A minibinder against a DUF3888 domain-containing protein

We start with an 80-residue helical minibinder, resting against strands and loops of a DUF3888 domain-containing protein from Bacillaceae.

The target: MFKRIALLSITFLMITTSFFTNHSWALEPPPNDLTIGTGSTANDYQILASQYFMSGQSTIQALSSTKVRVSADTRAYRPVDRISVDMYLERWDSGKGQWVNVLFIGSATNYYSFFVSSTKDVNVLKDSYYRTKVIHHLVQAGISEQKTSISSYVYTK

The starting binder: QPPGNFSEEEEKKYEKLYEKWKEFVKLVRRKIKEMGAENYTFEDLEKDYKEFFSEDELKMLKKIVSKEDLEDLLRKLKAE

This is the structural model for those sequences.
């Protein structure tokens, strides 16, 4: 009898704690993996082997309260037919507790190459959280390899 | 191999190598256009490759660009 009451109380507390914790992070973005000079690489699915794709990187830097600098690169183990970055800007929407895509920043493509990079300065709103999401893509001999990276975030104060 | 372990100096060398590779591809494309595809051979490409890059750059490129990759590059640029 007392064991059932104690179990329900623990379960209720865990549910309440999780919900409250999630609400706190809805007002501010959750922490990203922060490494100096690099963004994190994240995929919608795991590729067990990458034949050509070596790495993809993305970074964002606040230059001022109204301007950010986004950089991205894609690297291959060997020259490939096509190699690219597609760069997106995301802003934290505290009302939704989500990152939302607010801009397609641009893309860069190289042919018969093992590297591509792009750096862009972008006008932004002050007092907001921003990150970049970058699609890294290459094609070699009809084989397509794609990965997505997401940078750490910055605050435009 | 992830690049996250590269020093800042190594990253700069890699980026400079990439820019120089881009110029090499442009050079080969120009030579094919000027000489004609049938007159620019793989032997010409190998000579241009070894002359265009420094010994240090060639050492780095050996890890990235094989002979087969150079043959493939020539074939694809001729087909443009």
């Amino acid at each position: 009898m007392f064991k059932r009451i104690a179990l329900l109380s623990i379960t209720f507390l865990m549910i309440t704690t999780s919900f409250f914790t999630n609400h706190s992070w809805a007002l501010e973005p959750p922490p990203n993996d922060l490494t100096i000079g690099t963004g994190s690489t994240a995929n919608d699915y795991q590729i067990l082997a990458s034949q050509y794709f070596m790495s993809g990187q993305s970074t964002i830097q606040a230059l001022s309260s109204t301007k950010v600098r986004v950089s991205a690169d894609t690297r291959a183990y060997r020259p490939v037919d096509r190699i690219s970055v597609d760069m997106y800007l995301e802003r934290w929407d505290s009302g939704k507790g989500q990152w939302v895509n607010v801009l397609f920043i641009g893309s860069a493509t190289n042919y018969y190459s093992f590297f591509v990079s792009s750096t862009k300065d972008v006008n932004v709103l002050k007092d907001s959280y921003y990150r970049t999401k970058v699609i890294h893509h290459l094609v070699q001999a009809g084989i397509s390899e794609q990965k997505t990276s997401i940078s750490s975030y910055v605050y435009t104060k | 191999q992830p690049p996250g372990n590269f020093s800042e100096e190594e990253e700069k060398k890699y980026e400079k190598l990439y820019e120089k590779w881009k110029e090499f591809v442009k050079l080969v494309r120009r030579k094919i256009k000027e000489m004609g595809a049938e007159n620019y051979t793989f032997e010409d490409l190998e000579k241009d490759y070894k002359e265009f890059f420094s010994e240090d750059e060639l050492k780095m490129l050996k890890k990235i660009v094989s002979k087969e990759d150079l043959e493939d590059l020539l074939r694809k640029l001729k087909a443009e």

From the binder's first helix, Trp21 lies against target Pro79, Ser113 and Phe114. The third helix also meets that phenylalanine, while the fourth covers target Tyr112 and forms salt bridges with target Arg78 and Asp81. All structures and outcomes here are computed, with a score of the predicted interface standing in for any experiment. Each candidate mutates the best binder so far, which we call the reference.

We begin with Glu11 to Ile, Glu15 to Asp and Trp21 to Phe, all in the first helix. This candidate is predicted to bind far worse. Glu11 had paired with target Arg75, Glu15 was peripheral, and Trp21 had hydrogen-bonded to the backbone of target Tyr112. The binder now cannot be placed reliably, and we cannot single out one cause.

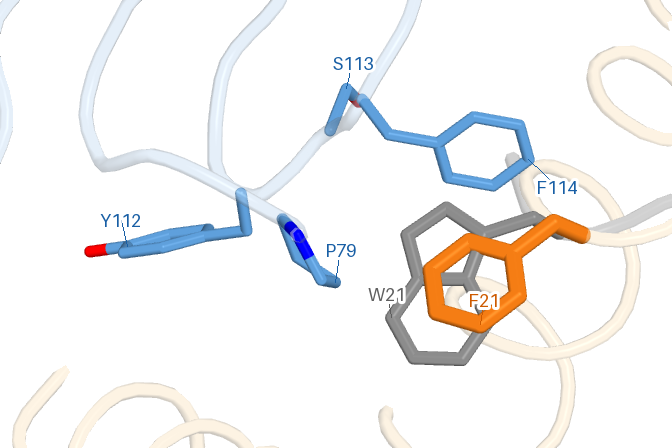
Trp21 to Phe beside target Pro79, Tyr112 and Phe114, with the old side chain gray, the new one orange and target residues blue. The close-ups each come from a single predicted structure, whose polar contacts are dashed; the text goes by what most predictions agree on, which may be fewer bonds.

Next come Tyr14 to Arg, Leu61 to Trp and Lys63 to Glu, together expected to reduce affinity sharply. In the reference, Tyr14 and Leu61 both lean on target Phe114, while Lys63 only grazes target Tyr77. Crowding around the phenylalanine is plausible, but no dependable arrangement emerges to confirm it.

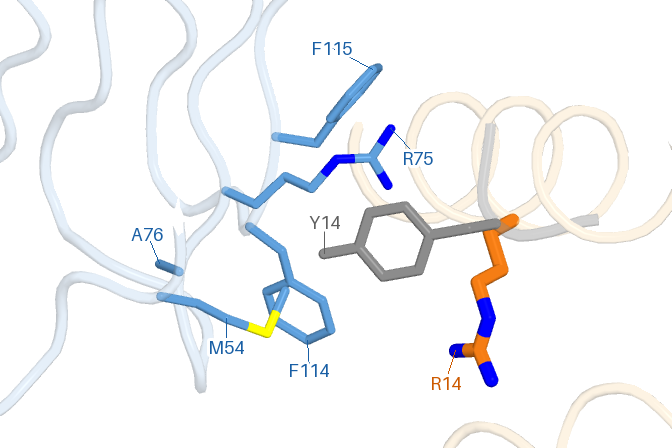
Tyr14 to Arg, near target Arg75, Phe114 and Phe115.

Asp72 to Thr, in the fourth helix, leaves predicted binding about the same. It removes a negative charge close to target Asp81, but threonine finds no lasting partner. That repulsion seems to cost little, and we keep the aspartate.

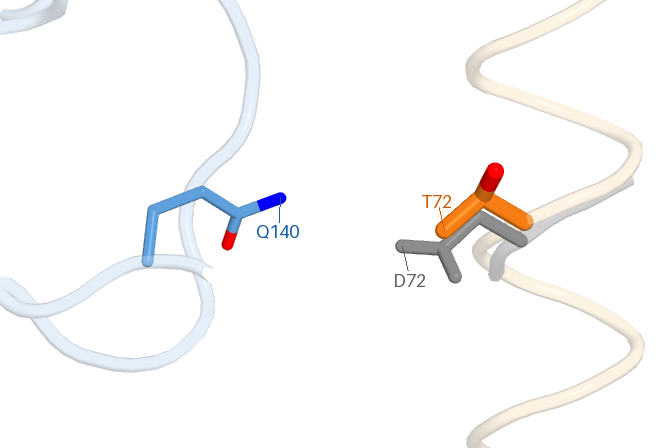
Asp72 to Thr, with target Gln140.

Ser54 to Thr, in a binder loop, is essentially level by the score. Neither side chain steadily touches the target, which probably explains why the extra methyl group goes unnoticed. The starting design remains the reference.

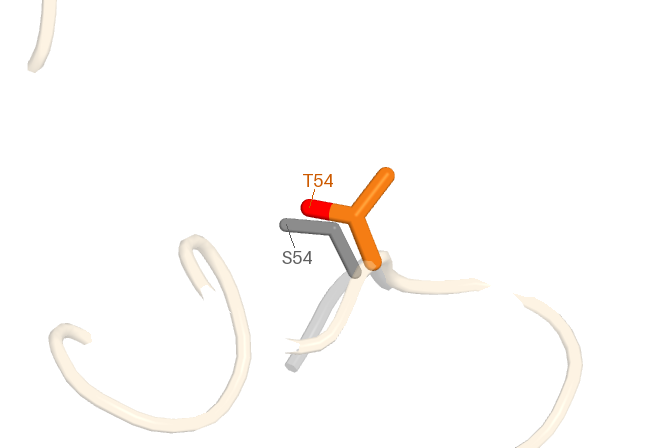
Ser54 to Thr, with no target residue near enough to show.

Now take Tyr14 to Asp, Lys22 to Leu and Lys63 to Leu. This candidate is predicted to bind far better. Position 14 lets go of target Phe114, Leu22 settles against target Asn110, which the lysine only brushed, and position 63 stays marginal. Elsewhere, binder Glu80 gains a hydrogen bond to target Tyr112, while binder Glu11 loses its salt bridge. The new packing or the more negative charge may help, but we cannot separate the mutations. All three enter the reference.

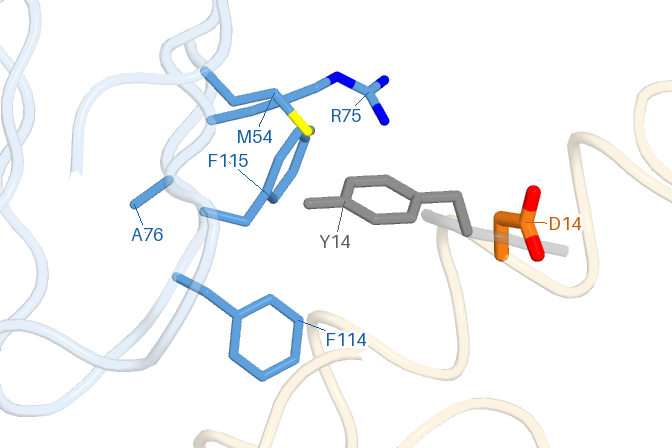
Tyr14 to Asp, near target Arg75, Phe114 and Phe115.

On that background, Trp21 to Met, Leu22 to Ser and Ile64 to Val prove far inferior by the score. Each shrinks a side chain that touched the target: Trp21 at Pro79 and Phe114, Leu22 at Asn110, and Ile64 at Arg78 and Phe114. Lost packing is a reasonable guess, though the resulting complex is too uncertain to inspect.

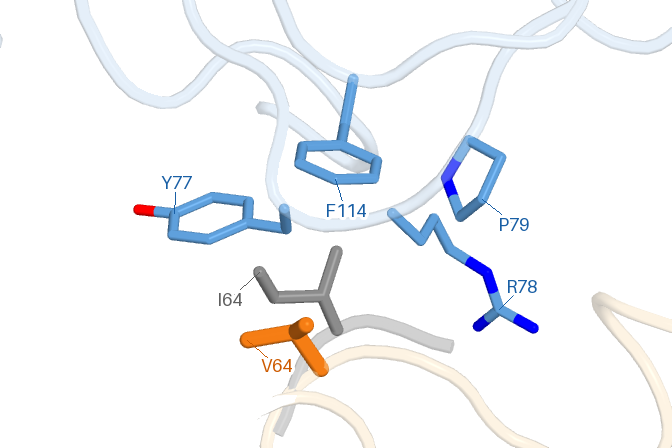
Ile64 to Val, overlaid on the reference pose beside target Arg78, Pro79 and Phe114.

Lys76 to Met, alone, is expected to reduce affinity greatly. This fourth-helix lysine lies along target Tyr112 and forms a salt bridge with target Asp81. Methionine offers a similarly long chain without the charge, and the binder finds no convincing placement. The charge pair therefore looks important.

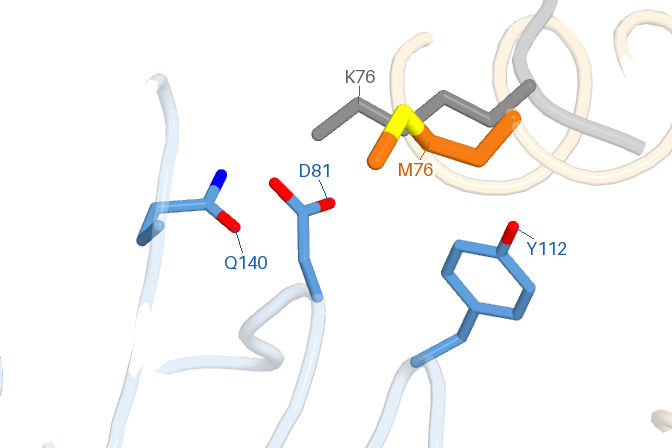
Lys76 to Met, overlaid on the reference pose near target Asp81 and Tyr112.

With Leu61 to Phe, Ile64 to Pro and Leu73 to Asn, predicted binding is much worse. The first two positions had covered target Phe114, and the third had met target Tyr112. We have no trustworthy new contacts, but proline may disrupt the third helix, and asparagine is a polar substitute for a greasy contact.

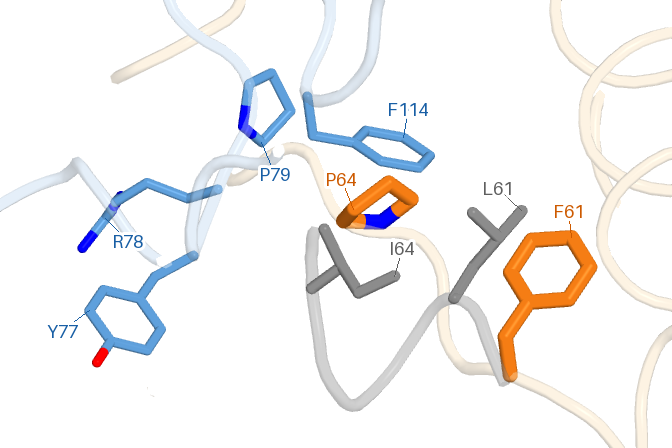
Ile64 to Pro and Leu61 to Phe, overlaid on the reference pose near target Arg78 and Phe114.

Another candidate combines Leu22 to Phe, Arg29 to Ala and Leu77 to Phe, and is far inferior by the score. Phe22 keeps target Asn110 and adds Tyr111, Phe77 still meets target Tyr112, and Ala29 gives up only a glancing touch. Elsewhere, binder Tyr18 and Ile64 lose their packing against target Arg75 and Arg78, and binder Glu15 approaches the like-charged target Asp73. Perhaps the larger rings shift the whole fit.

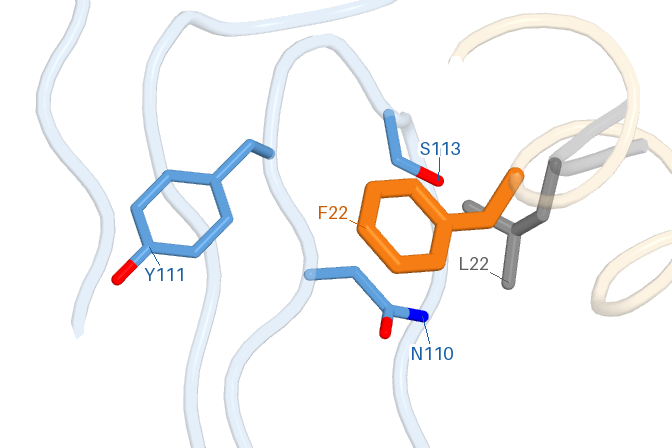
Leu22 to Phe, beside target Asn110, Tyr111 and Ser113.

Trp21 to Thr, by itself, is predicted to bind far worse. A small branched side chain can hardly span target Pro79, Ser113 and Phe114 while reaching the backbone of Tyr112, as the indole does. No reliable complex emerges, which suggests that the tryptophan is an anchor.

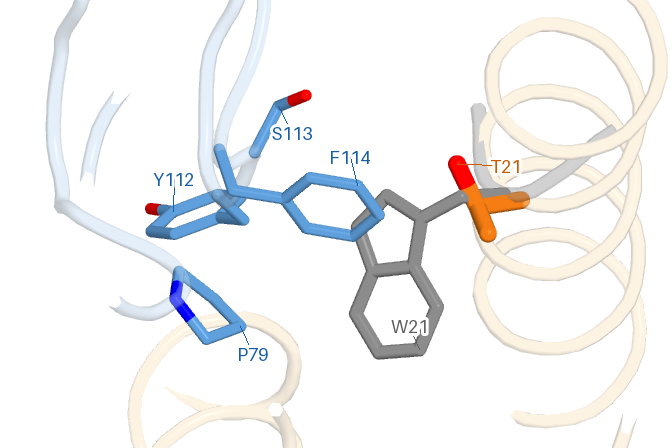
Trp21 to Thr, overlaid on the reference pose among target Pro79, Tyr112, Ser113 and Phe114.

One helical turn away, Tyr18 to Ile is expected to reduce affinity. In the current reference, the tyrosine hydrogen-bonds to target Arg75 and rests against target Phe114 and Phe115. Isoleucine keeps both rings but cannot make that bond. A new salt bridge from binder Asp14 to target Arg75 apparently does not compensate.

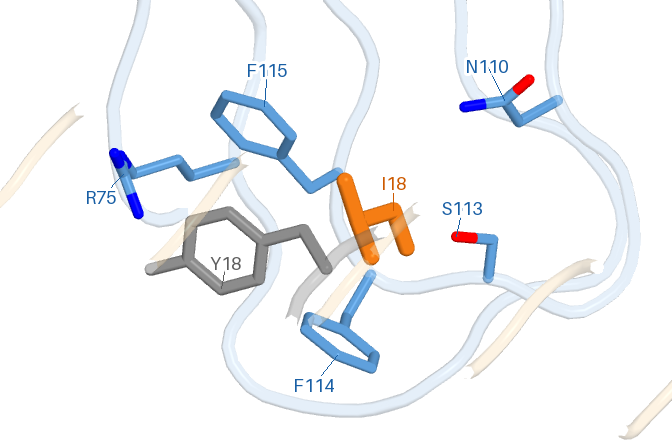
Tyr18 to Ile, near target Arg75, Phe114 and Phe115.

Trp21 to Tyr, Ile64 to Asn and Glu80 to Ala together give much weaker predicted binding. Of the tryptophan's target partners, Tyr21 retains only Phe114. Asn64 trades packing against target Arg78 for a hydrogen bond to the backbone of target Tyr77. Positions 21 and 80 both lose their hydrogen bonds to target Tyr112, and the combined losses seem to outweigh the gain.

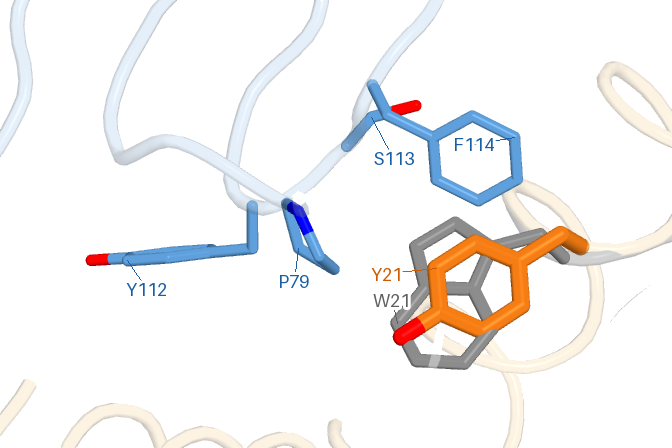
Trp21 to Tyr, beside target Pro79, Tyr112 and Phe114.

Asp72 to Gln is inferior by the score. The aspartate has no steady partner in this reference, whereas glutamine gains a hydrogen bond to target Gln140. The contacts do not explain this result.

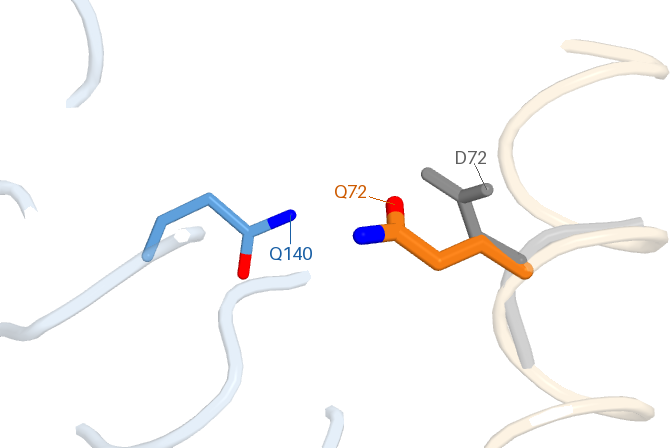
Asp72 to Gln, with target Gln140.

Tyr18 to Asn is expected to enhance affinity. Asparagine gives up target Arg75 but stays against Phe114 and Phe115, and it hydrogen-bonds to target Ser113 and the backbone of Phe115. Binder Asp14 takes up the arginine, while binder Leu22 slips off target Asn110. Since the Asp14 salt bridge also appeared with isoleucine, the amide's hydrogen bonds are the likelier advantage. This candidate becomes the reference.

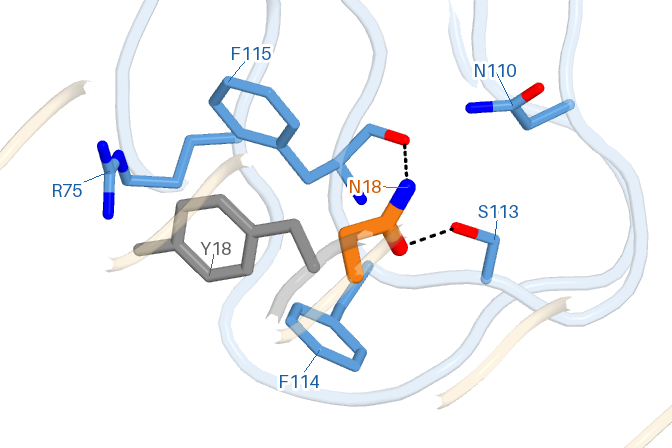
Tyr18 to Asn, among target Arg75, Ser113, Phe114 and Phe115.

Trp21 to Phe, now on its own, is predicted to bind far worse. The ring still meets target Pro79 and Phe114, but it lacks the indole NH that bonded to the backbone of target Tyr112. Since tyrosine also missed that bond, the site appears to need tryptophan's particular size and donor position.

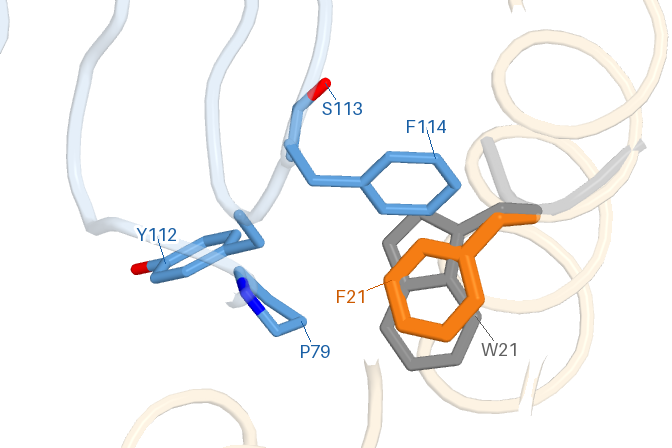
Trp21 to Phe, beside target Pro79, Tyr112, Ser113 and Phe114.

For Leu77 to Met, in the fourth helix, the prediction is weaker binding. Methionine still touches target Tyr112, but binder Leu73 loses its contact with that ring. The branched leucine may hold this cluster together better than a flexible chain does, and we retain it.

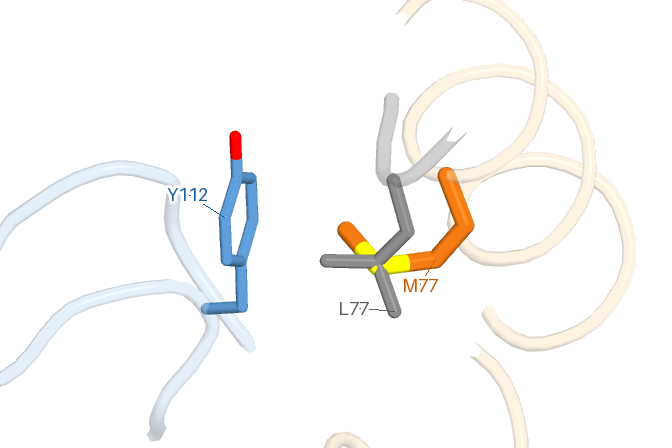
Leu77 to Met, with target Tyr112.

The best design overall thus carries Tyr14 to Asp, Tyr18 to Asn, Lys22 to Leu and Lys63 to Leu, and is predicted to bind far better than the start.

Its sequence: QPPGNFSEEEEKKDEKLNEKWLEFVKLVRRKIKEMGAENYTFEDLEKDYKEFFSEDELKMLKLIVSKEDLEDLLRKLKAE

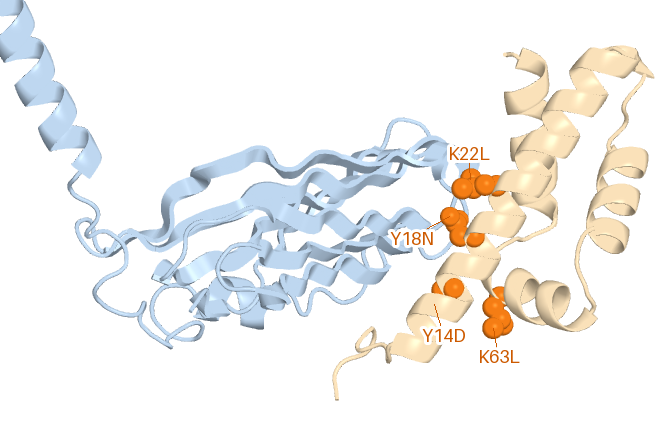
The whole final complex, with the target pale blue, the binder pale orange and side chains that differ from the start as orange spheres.

So what does this target want? The predictions favor a binder that surrounds the target's stretch from Tyr112 to Phe115 and the nearby Pro79. They favor tryptophan at binder position 21, combining broad packing with a backbone hydrogen bond, a small amide at 18, and lysine at 76 facing target Asp81. Around these, binder Leu61 and Ile64 cover target Phe114, and binder Leu73 and Leu77 cover target Tyr112, although only Leu77 is tested alone. Acidic side chains at binder positions 14 and 69 pair with target Arg75 and Arg78, with their individual worth unresolved.

The predictions argue against replacing the tryptophan, neutralizing position 76 or making position 18 purely hydrophobic, and, more tentatively, against putting bulky rings or polar groups in place of the aliphatic contacts. Nor is every added hydrogen bond favored: the useful ones appear to lie within the packed center of the interface.